# Nanobody variants against an integrase DNA-binding domain-containing protein

The target is an integrase DNA-binding domain-containing protein from Gammaproteobacteria.

Target sequence: MAILITQDRQVANLTPPEGKSRITVSVKSKVGSGLSVESRSGSQTKSWIYRPYLNGKQIKITLGSYPAMTLSQAREAHADALALVKQGIDPRYARKMATEKQQNEQMPIFSQL

Starting nanobody (VHH), numbered sequentially along the chain: QVQLQESGGGLVQAGGSLRLSCAASERLDNIWVMGWYRQAPGKEREFVATINTGGNTLYADSVKGRFTISRDNAKNTVYLQMNSLKPEDTAVYYCAAFRLTGNRLKGYWGQGTQVTVSS

In silico complex, binder last:
């Protein structure tokens, strides 16, 4: 039975099944689809992931980490990223350029083909 | 809220040049990335160029060597110098600004300026 995340305690309790190193579960969001959370064995943090389509190709956007980013904050970040994608903008590039001054020498410039 | 106002569009012959300007309602040092996107009729909006506060730039392959983005923080303005224009550059050009506050990545758009390149 597939789990759909609707409440914070579901995220807190999310662990990979026996024999698996990770699990990714869809997160319910008002604004659209593609939001998920990934839990990995041996990690206390979990990743908020958005997988939209841009120019016909699916891309992966890491929005942040639980618990530093709560479920409510992840839904806000998802809405922000979705709004950019609807306008044809890759949020991964926009985020990297916004943070570049600490990463100029190491920042990958080309993240899609 | 950031408000962006584009200007400088118009009709130009192939091979010609235009300079677009975008004035921002707030100081540009509070806006980390500025850029230009364009949308031709019946097509999706596409990336043209960006510049961050540090002056680092990125261009779409289709415009490299022909277009130059720059910013003047004292005038709260970003520019797009477009040289060697081609009919396929015909589009509405939108100024865009993006900033990251905490985990929120916000985008702001101008209303667009038409560029038409005739053969």
């Amino acid at each position: 039975m597939a789990i759909l995340i609707t409440q914070d305690r579901q995220v807190a309790n999310l662990t990979p099944p026996e024999g698996k190193s990770r699990i990714t579960v869809s997160v319910k969001s008002k604004v659209g689809s593609g939001l998920s959370v990934e839990s990995r064995s041996g990690s206390q943090t979990k990743s908020w992931i958005y997988r939209p389509y841009l120019n016909g190709k699916q891309i992966k956007i890491t929005l942040g980490s639980y618990p530093a980013m709560t479920l409510s904050q992840a839904r806000e970040a998802h809405a922000d990223a979705l709004a950019l994608v609807k306008q044809g903008i890759d949020p991964r590039y926009a985020r990297k350029m916004a943070t570049e001054k600490q990463q100029n020498e190491q920042m990958p410039i080309f993240s899609q083909l | 809220q950031v408000q962006l106002q584009e200007s400088g569009g118009g009709l130009v012959q192939a091979g010609g040049s235009l300079r677009l300007s975008c004035a921002a309602s707030e100081r540009l040092d509070n806006i980390w990335v500025m850029g230009w996107y364009r949308q031709a009729p019946g097509k999706e909006r596409e990336f043209v160029a960006t510049i961050n506060t540090g002056g680092n730039t990125l261009y779409a392959d289709s415009v490299k060597g022909r277009f130059t983005i720059s910013r003047d923080n004292a005038k709260n303005t970003v520019y797009l110098q477009m040289n060697s224009l081609k009919p396929e550059d015909t589009a509405v050009y939108y100024c865009a600004a993006f900033r990251l506050t905490g985990n929120r990545l916000k985008g702001y758009w101008g209303q667009g300026t038409q560029v038409t390149v005739s053969s």

All structures and outcomes here are computational predictions, and none has been tested experimentally.

## CDR1 and CDR2 along the target helix

The first design introduces Val33Trp into CDR1 of the starting nanobody, the initial template, and ranks far worse. Val33 rests against target Met97 and Ala98, whereas the tryptophan variant cannot be placed reliably on the target. The indole is probably too large for the space beside this helix, and valine stays.

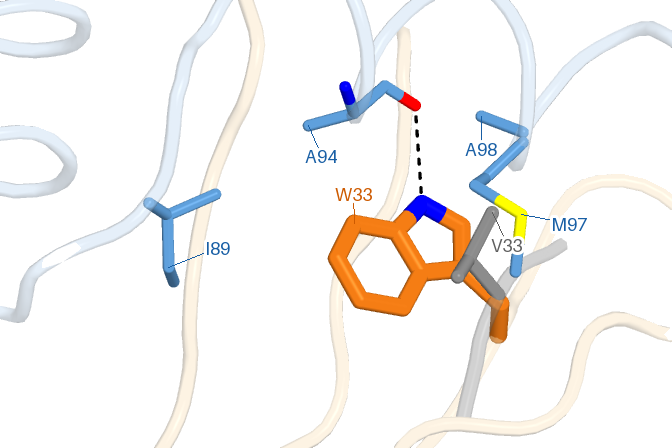
Val33Trp near target Ile89, Ala94, Met97 and Ala98, with the old side chain in gray, the new one in orange and target residues in blue. Only one of the repeated predictions is pictured each time, with dashes for its possible hydrogen bonds; the discussion ignores those that don't recur across predictions.

Asn56Thr, in CDR2, scores about level with the template. Asparagine forms a hydrogen bond to target Glu100, while threonine only grazes target Met97. That bond appears to contribute little, but the exchange offers no advantage and is not kept.

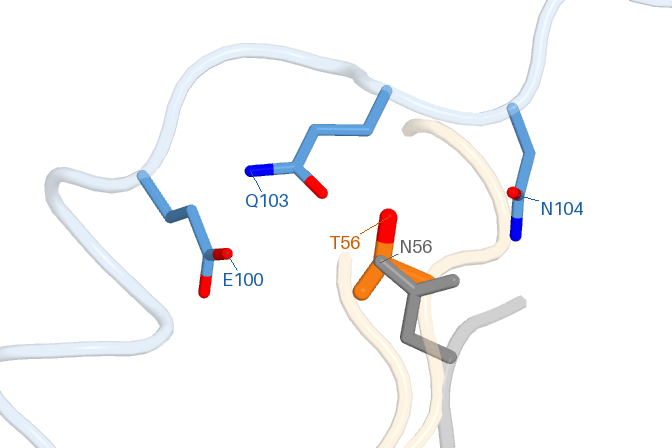
Asn56Thr with target Glu100, Gln103 and Asn104.

The CDR1 mutation Trp32Asn is predicted to boost binding. Both side chains contact target Ala98, but the small amide also makes a hydrogen bond to its backbone. Elsewhere, binder Thr50 loses its hydrogen bond and packing with target Tyr93, and binder Leu100 leaves target Arg95. The new bond or the removal of a bulky ring may outweigh these losses. This design becomes the template.

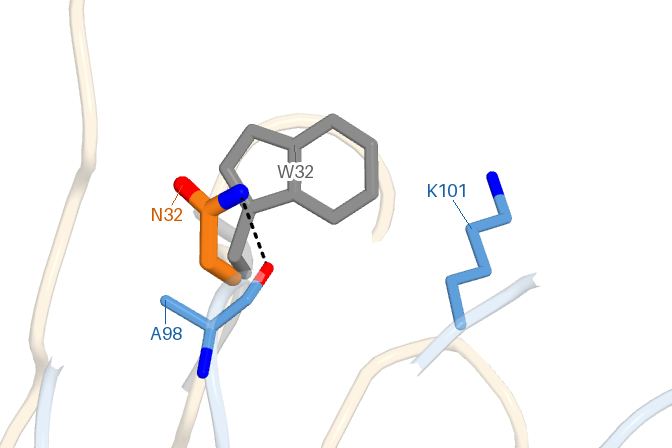
Trp32Asn beside target Ala98 and Lys101.

With Thr50Leu in CDR2, the next design scores above the template. Thr50 at this stage only brushes target Met97, whereas leucine lies against both Tyr93 and Met97, whose ring and thioether plausibly suit a longer, nonpolar partner. The backbone of binder Leu105 gains a hydrogen bond to target Asp80, and binder Trp109 replaces Arg45 in bonding to target Gln87. Leu105 also loses contact with target Ala94, and the hydrogen bond from binder Asn32 disappears, suggesting that it is not essential. Leu50 is carried forward with Asn32.

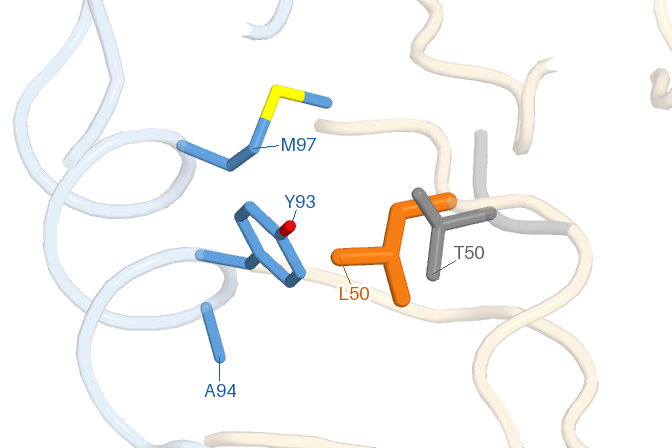
Thr50Leu with target Tyr93, Ala94 and Met97.

## Contacts across the three CDRs

Asn103Ile, in CDR3, leaves the ranking essentially unchanged. Asn103 touches target Met69 and, through its own backbone, forms a hydrogen bond to target Arg95. Isoleucine keeps the Met69 contact and reaches target Gln73, but lacks the hydrogen bond. The gain and loss may cancel, and the mutation is not adopted.

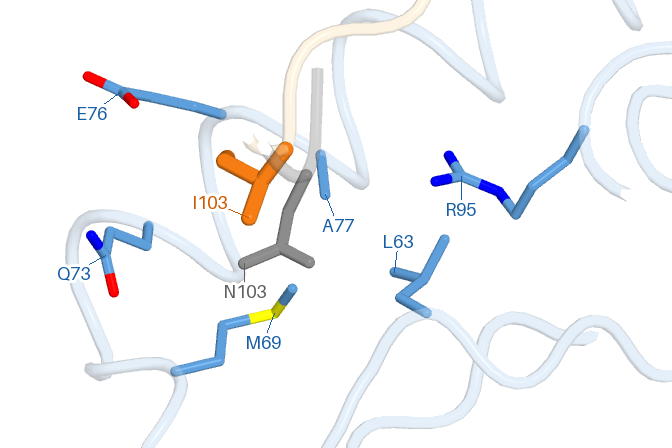
Asn103Ile among target Met69, Gln73, Glu76 and Arg95.

Val33Trp, now made alongside Asn32 and Leu50, scores far below the template. The contacts of valine with target Met97 and Ala98 again give way to a complex with no dependable arrangement. A smaller neighbor at binder position 32 apparently does not make room for the indole, so Val33 remains.

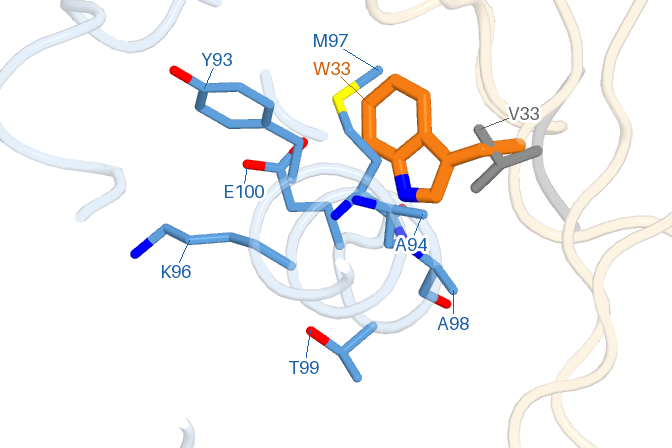
The Val33Trp variant laid onto the template's pose, with target residues including Ala94, Met97 and Ala98.

The design carrying Asn52Val in CDR2 ranks far worse. Asn52 both lies against target Met97 and forms a hydrogen bond to its backbone. Valine still touches Met97 and adds target Lys101, while binder Leu105 regains target Ala94, but a hydrocarbon side chain cannot supply the bond. The extra packing seems a poor substitute, and asparagine is retained.

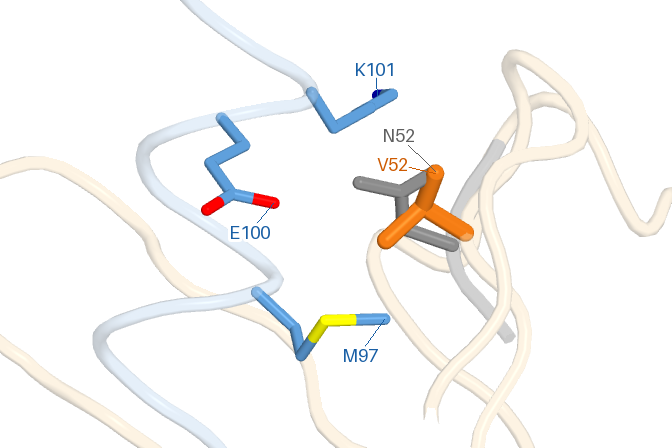
Asn52Val near target Met97, Glu100 and Lys101.

In CDR3, Phe98Ile is predicted to diminish binding. The phenyl ring spans a hydrophobic patch of target Leu84, Ile89 and Ala94, of which the shorter isoleucine reaches only the last two. The nanobody also shifts: its Leu105 gains target Ala94, its Glu44 loses target Asn55, and its Asn103 loses target Met69. The cost may come from this shift as much as from the missing Leu84 contact. The template keeps Phe98.

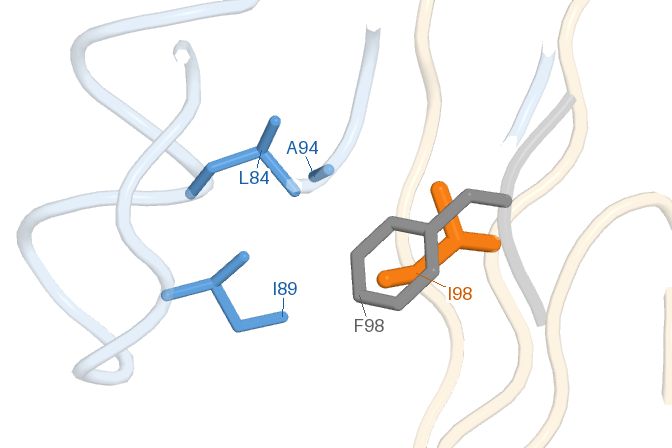
Phe98Ile with target Leu84, Ile89 and Ala94.

Asn52Leu scores far below the template and is set aside. Where asparagine bonds to the backbone of target Met97, the leucine variant yields no trustworthy placement. Leucine resembles asparagine in shape but has no polar group, which points to the amide as the important feature.

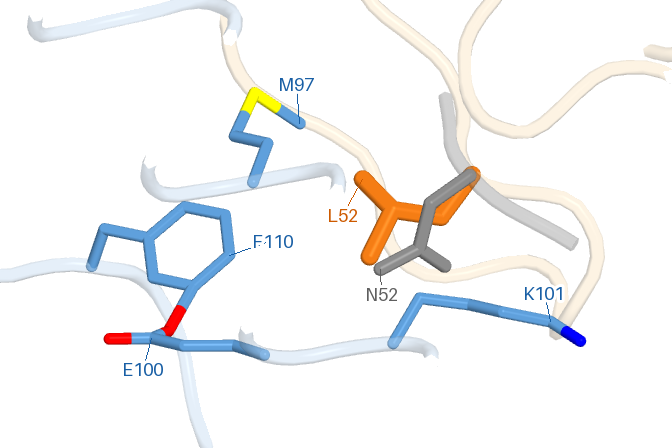
Asn52Leu near target Met97, Glu100 and Lys101.

A design with Leu58Tyr in CDR2 ranks about the same as the template. Leucine contacts target Tyr93 and Met97, while tyrosine contacts only Tyr93, and the backbone bond from binder Leu105 to target Asp80 is lost. Either side chain seems adequate against Tyr93, although the contacts do not explain why the losses cost so little. Leu58 stays.

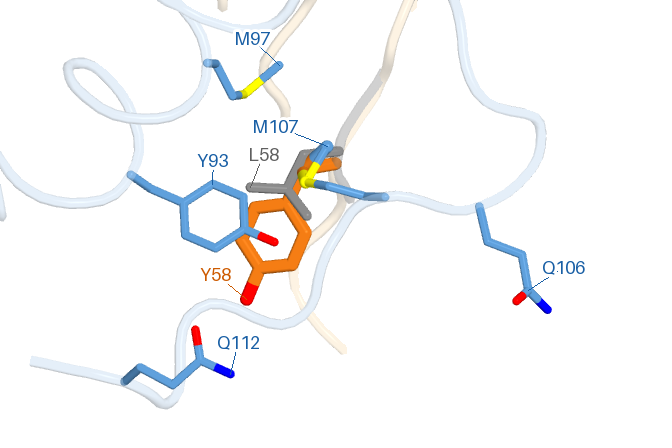
Leu58Tyr with target residues including Tyr93 and Met97.

## CDR3 and the target surface from Met69 to Ala94

Asn103Tyr ranks better than the template. Tyrosine preserves the contact with target Met69, extends along Gln73 and Glu76, and forms a hydrogen bond to Glu76, while the backbone bond to target Arg95 is no longer seen. Its ring offers a broad packing surface and its hydroxyl can donate to a carboxylate. Because isoleucine also reaches Gln73 without benefit, engagement of Glu76 is the likelier source of the gain. Tyr103 joins the template.

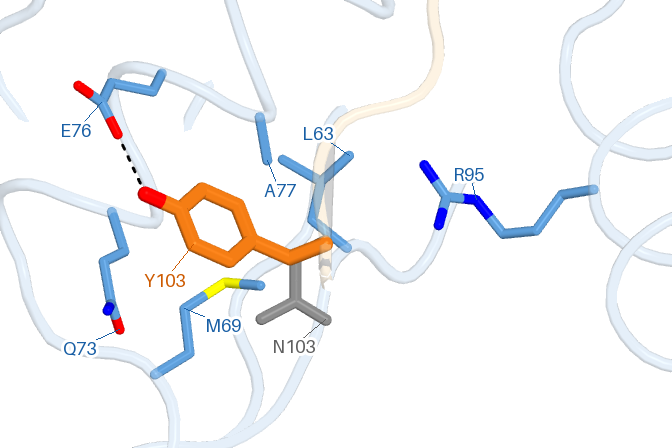
Asn103Tyr among target Met69, Gln73, Glu76 and Arg95.

Further along CDR3, Gly107Leu scores below the template and is not kept. Glycine scarcely meets target Leu84, and leucine makes full contact with it. However, three framework contacts vanish: binder Glu44 with target Asn55, Arg45 with target Ile89, and Trp109 with target Gln87. The added side chain may hold the neighboring framework away from the target.

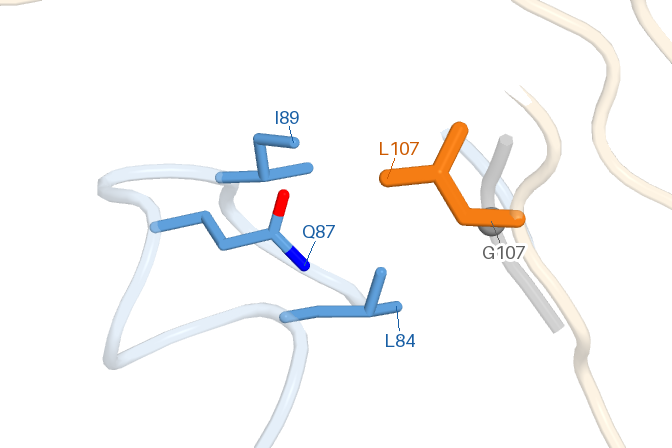
Gly107Leu beside target Leu84, Gln87 and Ile89.

Gly107Ala is also predicted to diminish binding. The methyl group improves on glycine's marginal contact with target Leu84, but binder Phe98 loses target Ile89 and binder Trp109 again loses its packing with target Gln87. Since even one carbon is unfavorable, the position probably needs either the small size or the backbone freedom of glycine, which is retained.

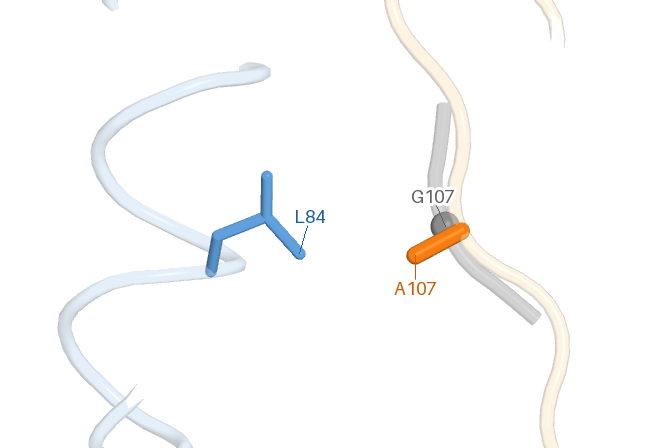
Gly107Ala beside target Leu84.

Phe98Ile, made this time in the template containing Tyr103, ranks about the same. As before, isoleucine keeps target Ile89 and Ala94 but not Leu84. Binder Leu105 gains target Pro91, while binder Arg45 and Leu50 lose target Ile89 and Tyr93, respectively. The two backgrounds differ only at position 103, so tyrosine may steady CDR3 enough to tolerate the smaller residue. With no gain, Phe98 stays.

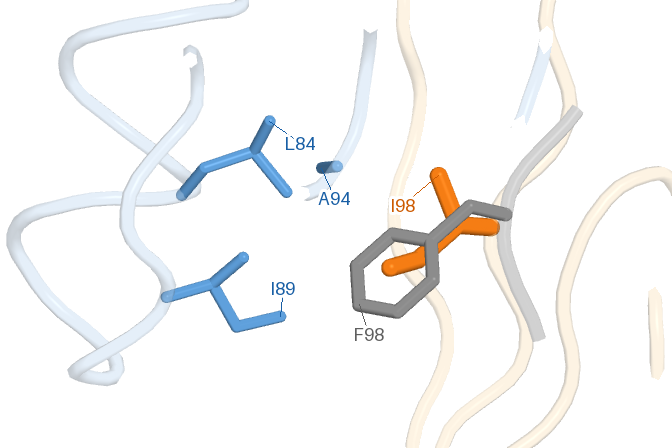
Phe98Ile near target Leu84, Ile89 and Ala94.

## The loops around target Met97

Introducing Asn52Phe makes the design rank far worse. The bond and packing between asparagine and target Met97 give way to an uncertain complex whose contacts cannot be interpreted. Three hydrophobic replacements of different sizes now share this outcome, consistent with a need for the hydrogen bond, although the ring may also crowd the site. Asn52 is kept.

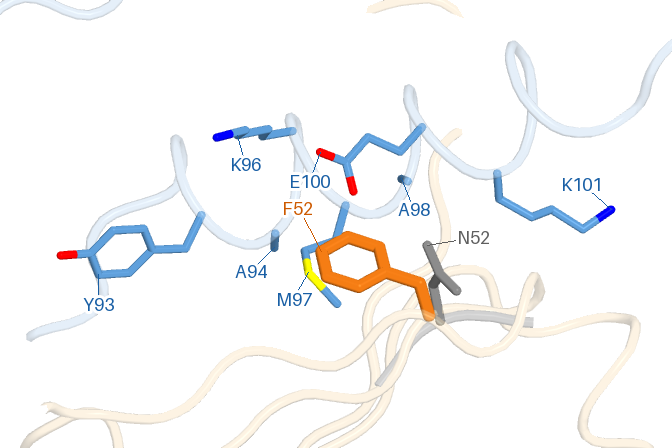
The Asn52Phe variant laid onto the template's pose, with target residues including Met97, Glu100 and Lys101.

The adjacent CDR2 mutation Thr53Ile scores on a par with the template. Neither side chain makes a lasting contact with the target, which probably accounts for the tolerance. The backbone of binder Tyr103 gains a hydrogen bond to target Arg95 without evident benefit, and the template is unchanged.

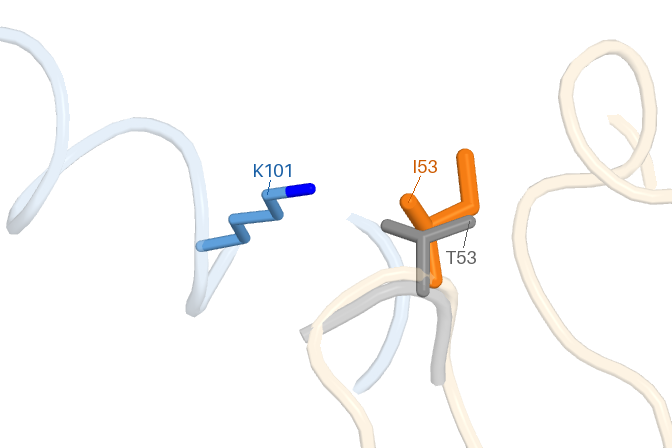
Thr53Ile with target Lys101.

In CDR1, Val33Met is predicted to diminish binding sharply. Methionine contacts target Ala94 and Met97 in place of valine's Met97 and Ala98. Hydrogen bonds appear from binder Asn32, Arg45 and Tyr103 to target Ala98, Gln87 and Arg95, respectively, but binder Glu44, Arg45 and Leu50 lose their packing with target Asn55, Ile89 and Tyr93. As with tryptophan, a larger side chain seems to disturb how the nanobody sits. Val33 remains.

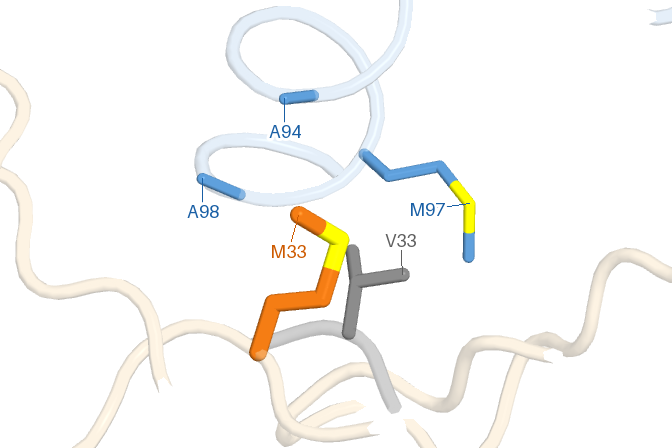
Val33Met with target Ala94, Met97 and Ala98.

## CDR3 beside target Glu76

The Tyr103Pro design ranks worse and is not carried forward. Proline still touches target Met69 and Gln73, but lacks tyrosine's packing and hydrogen bond with Glu76. Binder Arg104 also loses its salt bridge to that glutamate, perhaps because proline constrains the loop backbone.

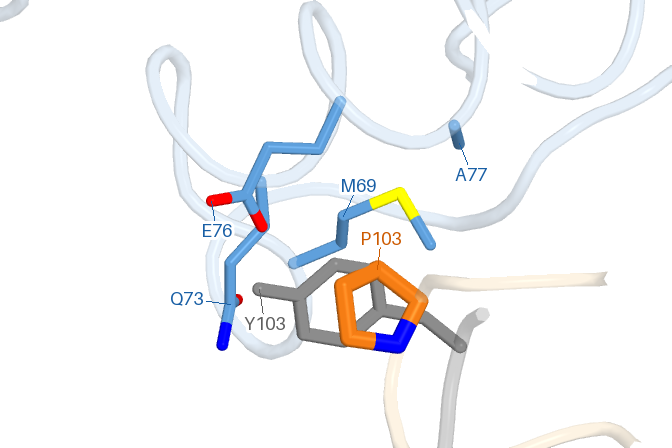
Tyr103Pro with target Met69, Gln73, Glu76 and Ala77.

Tyr103Thr scores below the template as well. Of tyrosine's three target partners, threonine keeps only Met69. It has a hydroxyl, but is presumably too short to bring it to target Glu76, so Tyr103 stays.

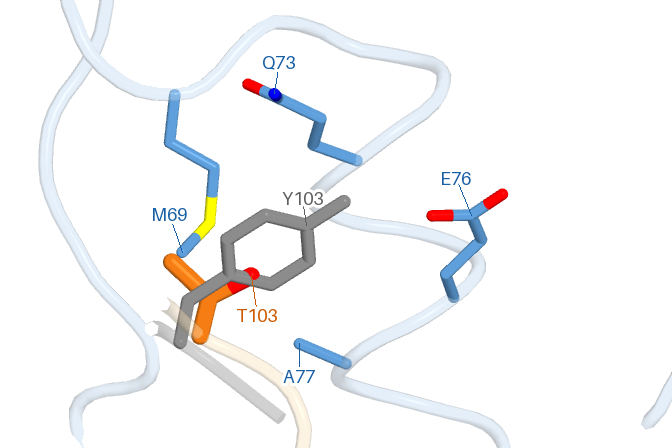
Tyr103Thr with target Met69, Gln73, Glu76 and Ala77.

## The interface as a whole

The best design combines Trp32Asn, Thr50Leu and Asn103Tyr. It ranks far better than the starting nanobody, and its interface is predicted with confidence.

Final sequence: QVQLQESGGGLVQAGGSLRLSCAASERLDNINVMGWYRQAPGKEREFVALINTGGNTLYADSVKGRFTISRDNAKNTVYLQMNSLKPEDTAVYYCAAFRLTGYRLKGYWGQGTQVTVSS

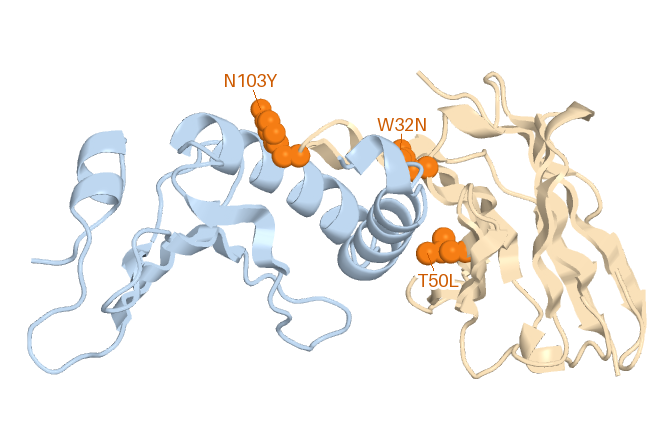
The final complex, with the target in pale blue, the nanobody in pale orange and the side chains that differ from the start as orange spheres.

Along the target helix bearing Tyr93, Met97 and Ala98, the predictions favor a binder with asparagine rather than tryptophan at 32, a compact valine at 33, a nonpolar leucine at 50, and asparagine at 52 to bond with the Met97 backbone. Binder positions 53, 56 and 58 each tolerate the one replacement tried.

On the acidic part of the target, the favored arrangement has a long, hydrogen-bonding tyrosine at binder position 103 reaching target Glu76. Beside it, binder Arg104 forms salt bridges with target Glu76 and Asp80, and binder Lys106 forms one with Asp80. Binder Tyr37, Phe98, Leu105 and Trp109 cover the hydrophobic surface around target Leu84 and Ile89. Of these basic and hydrophobic residues only Phe98 is varied, and phenylalanine is the safer choice across backgrounds.

The predictions disfavor larger side chains at binder position 33, hydrophobic replacements at 52, proline or threonine in place of Tyr103, and even a small side chain at 107, where a new local contact comes with losses elsewhere in the interface.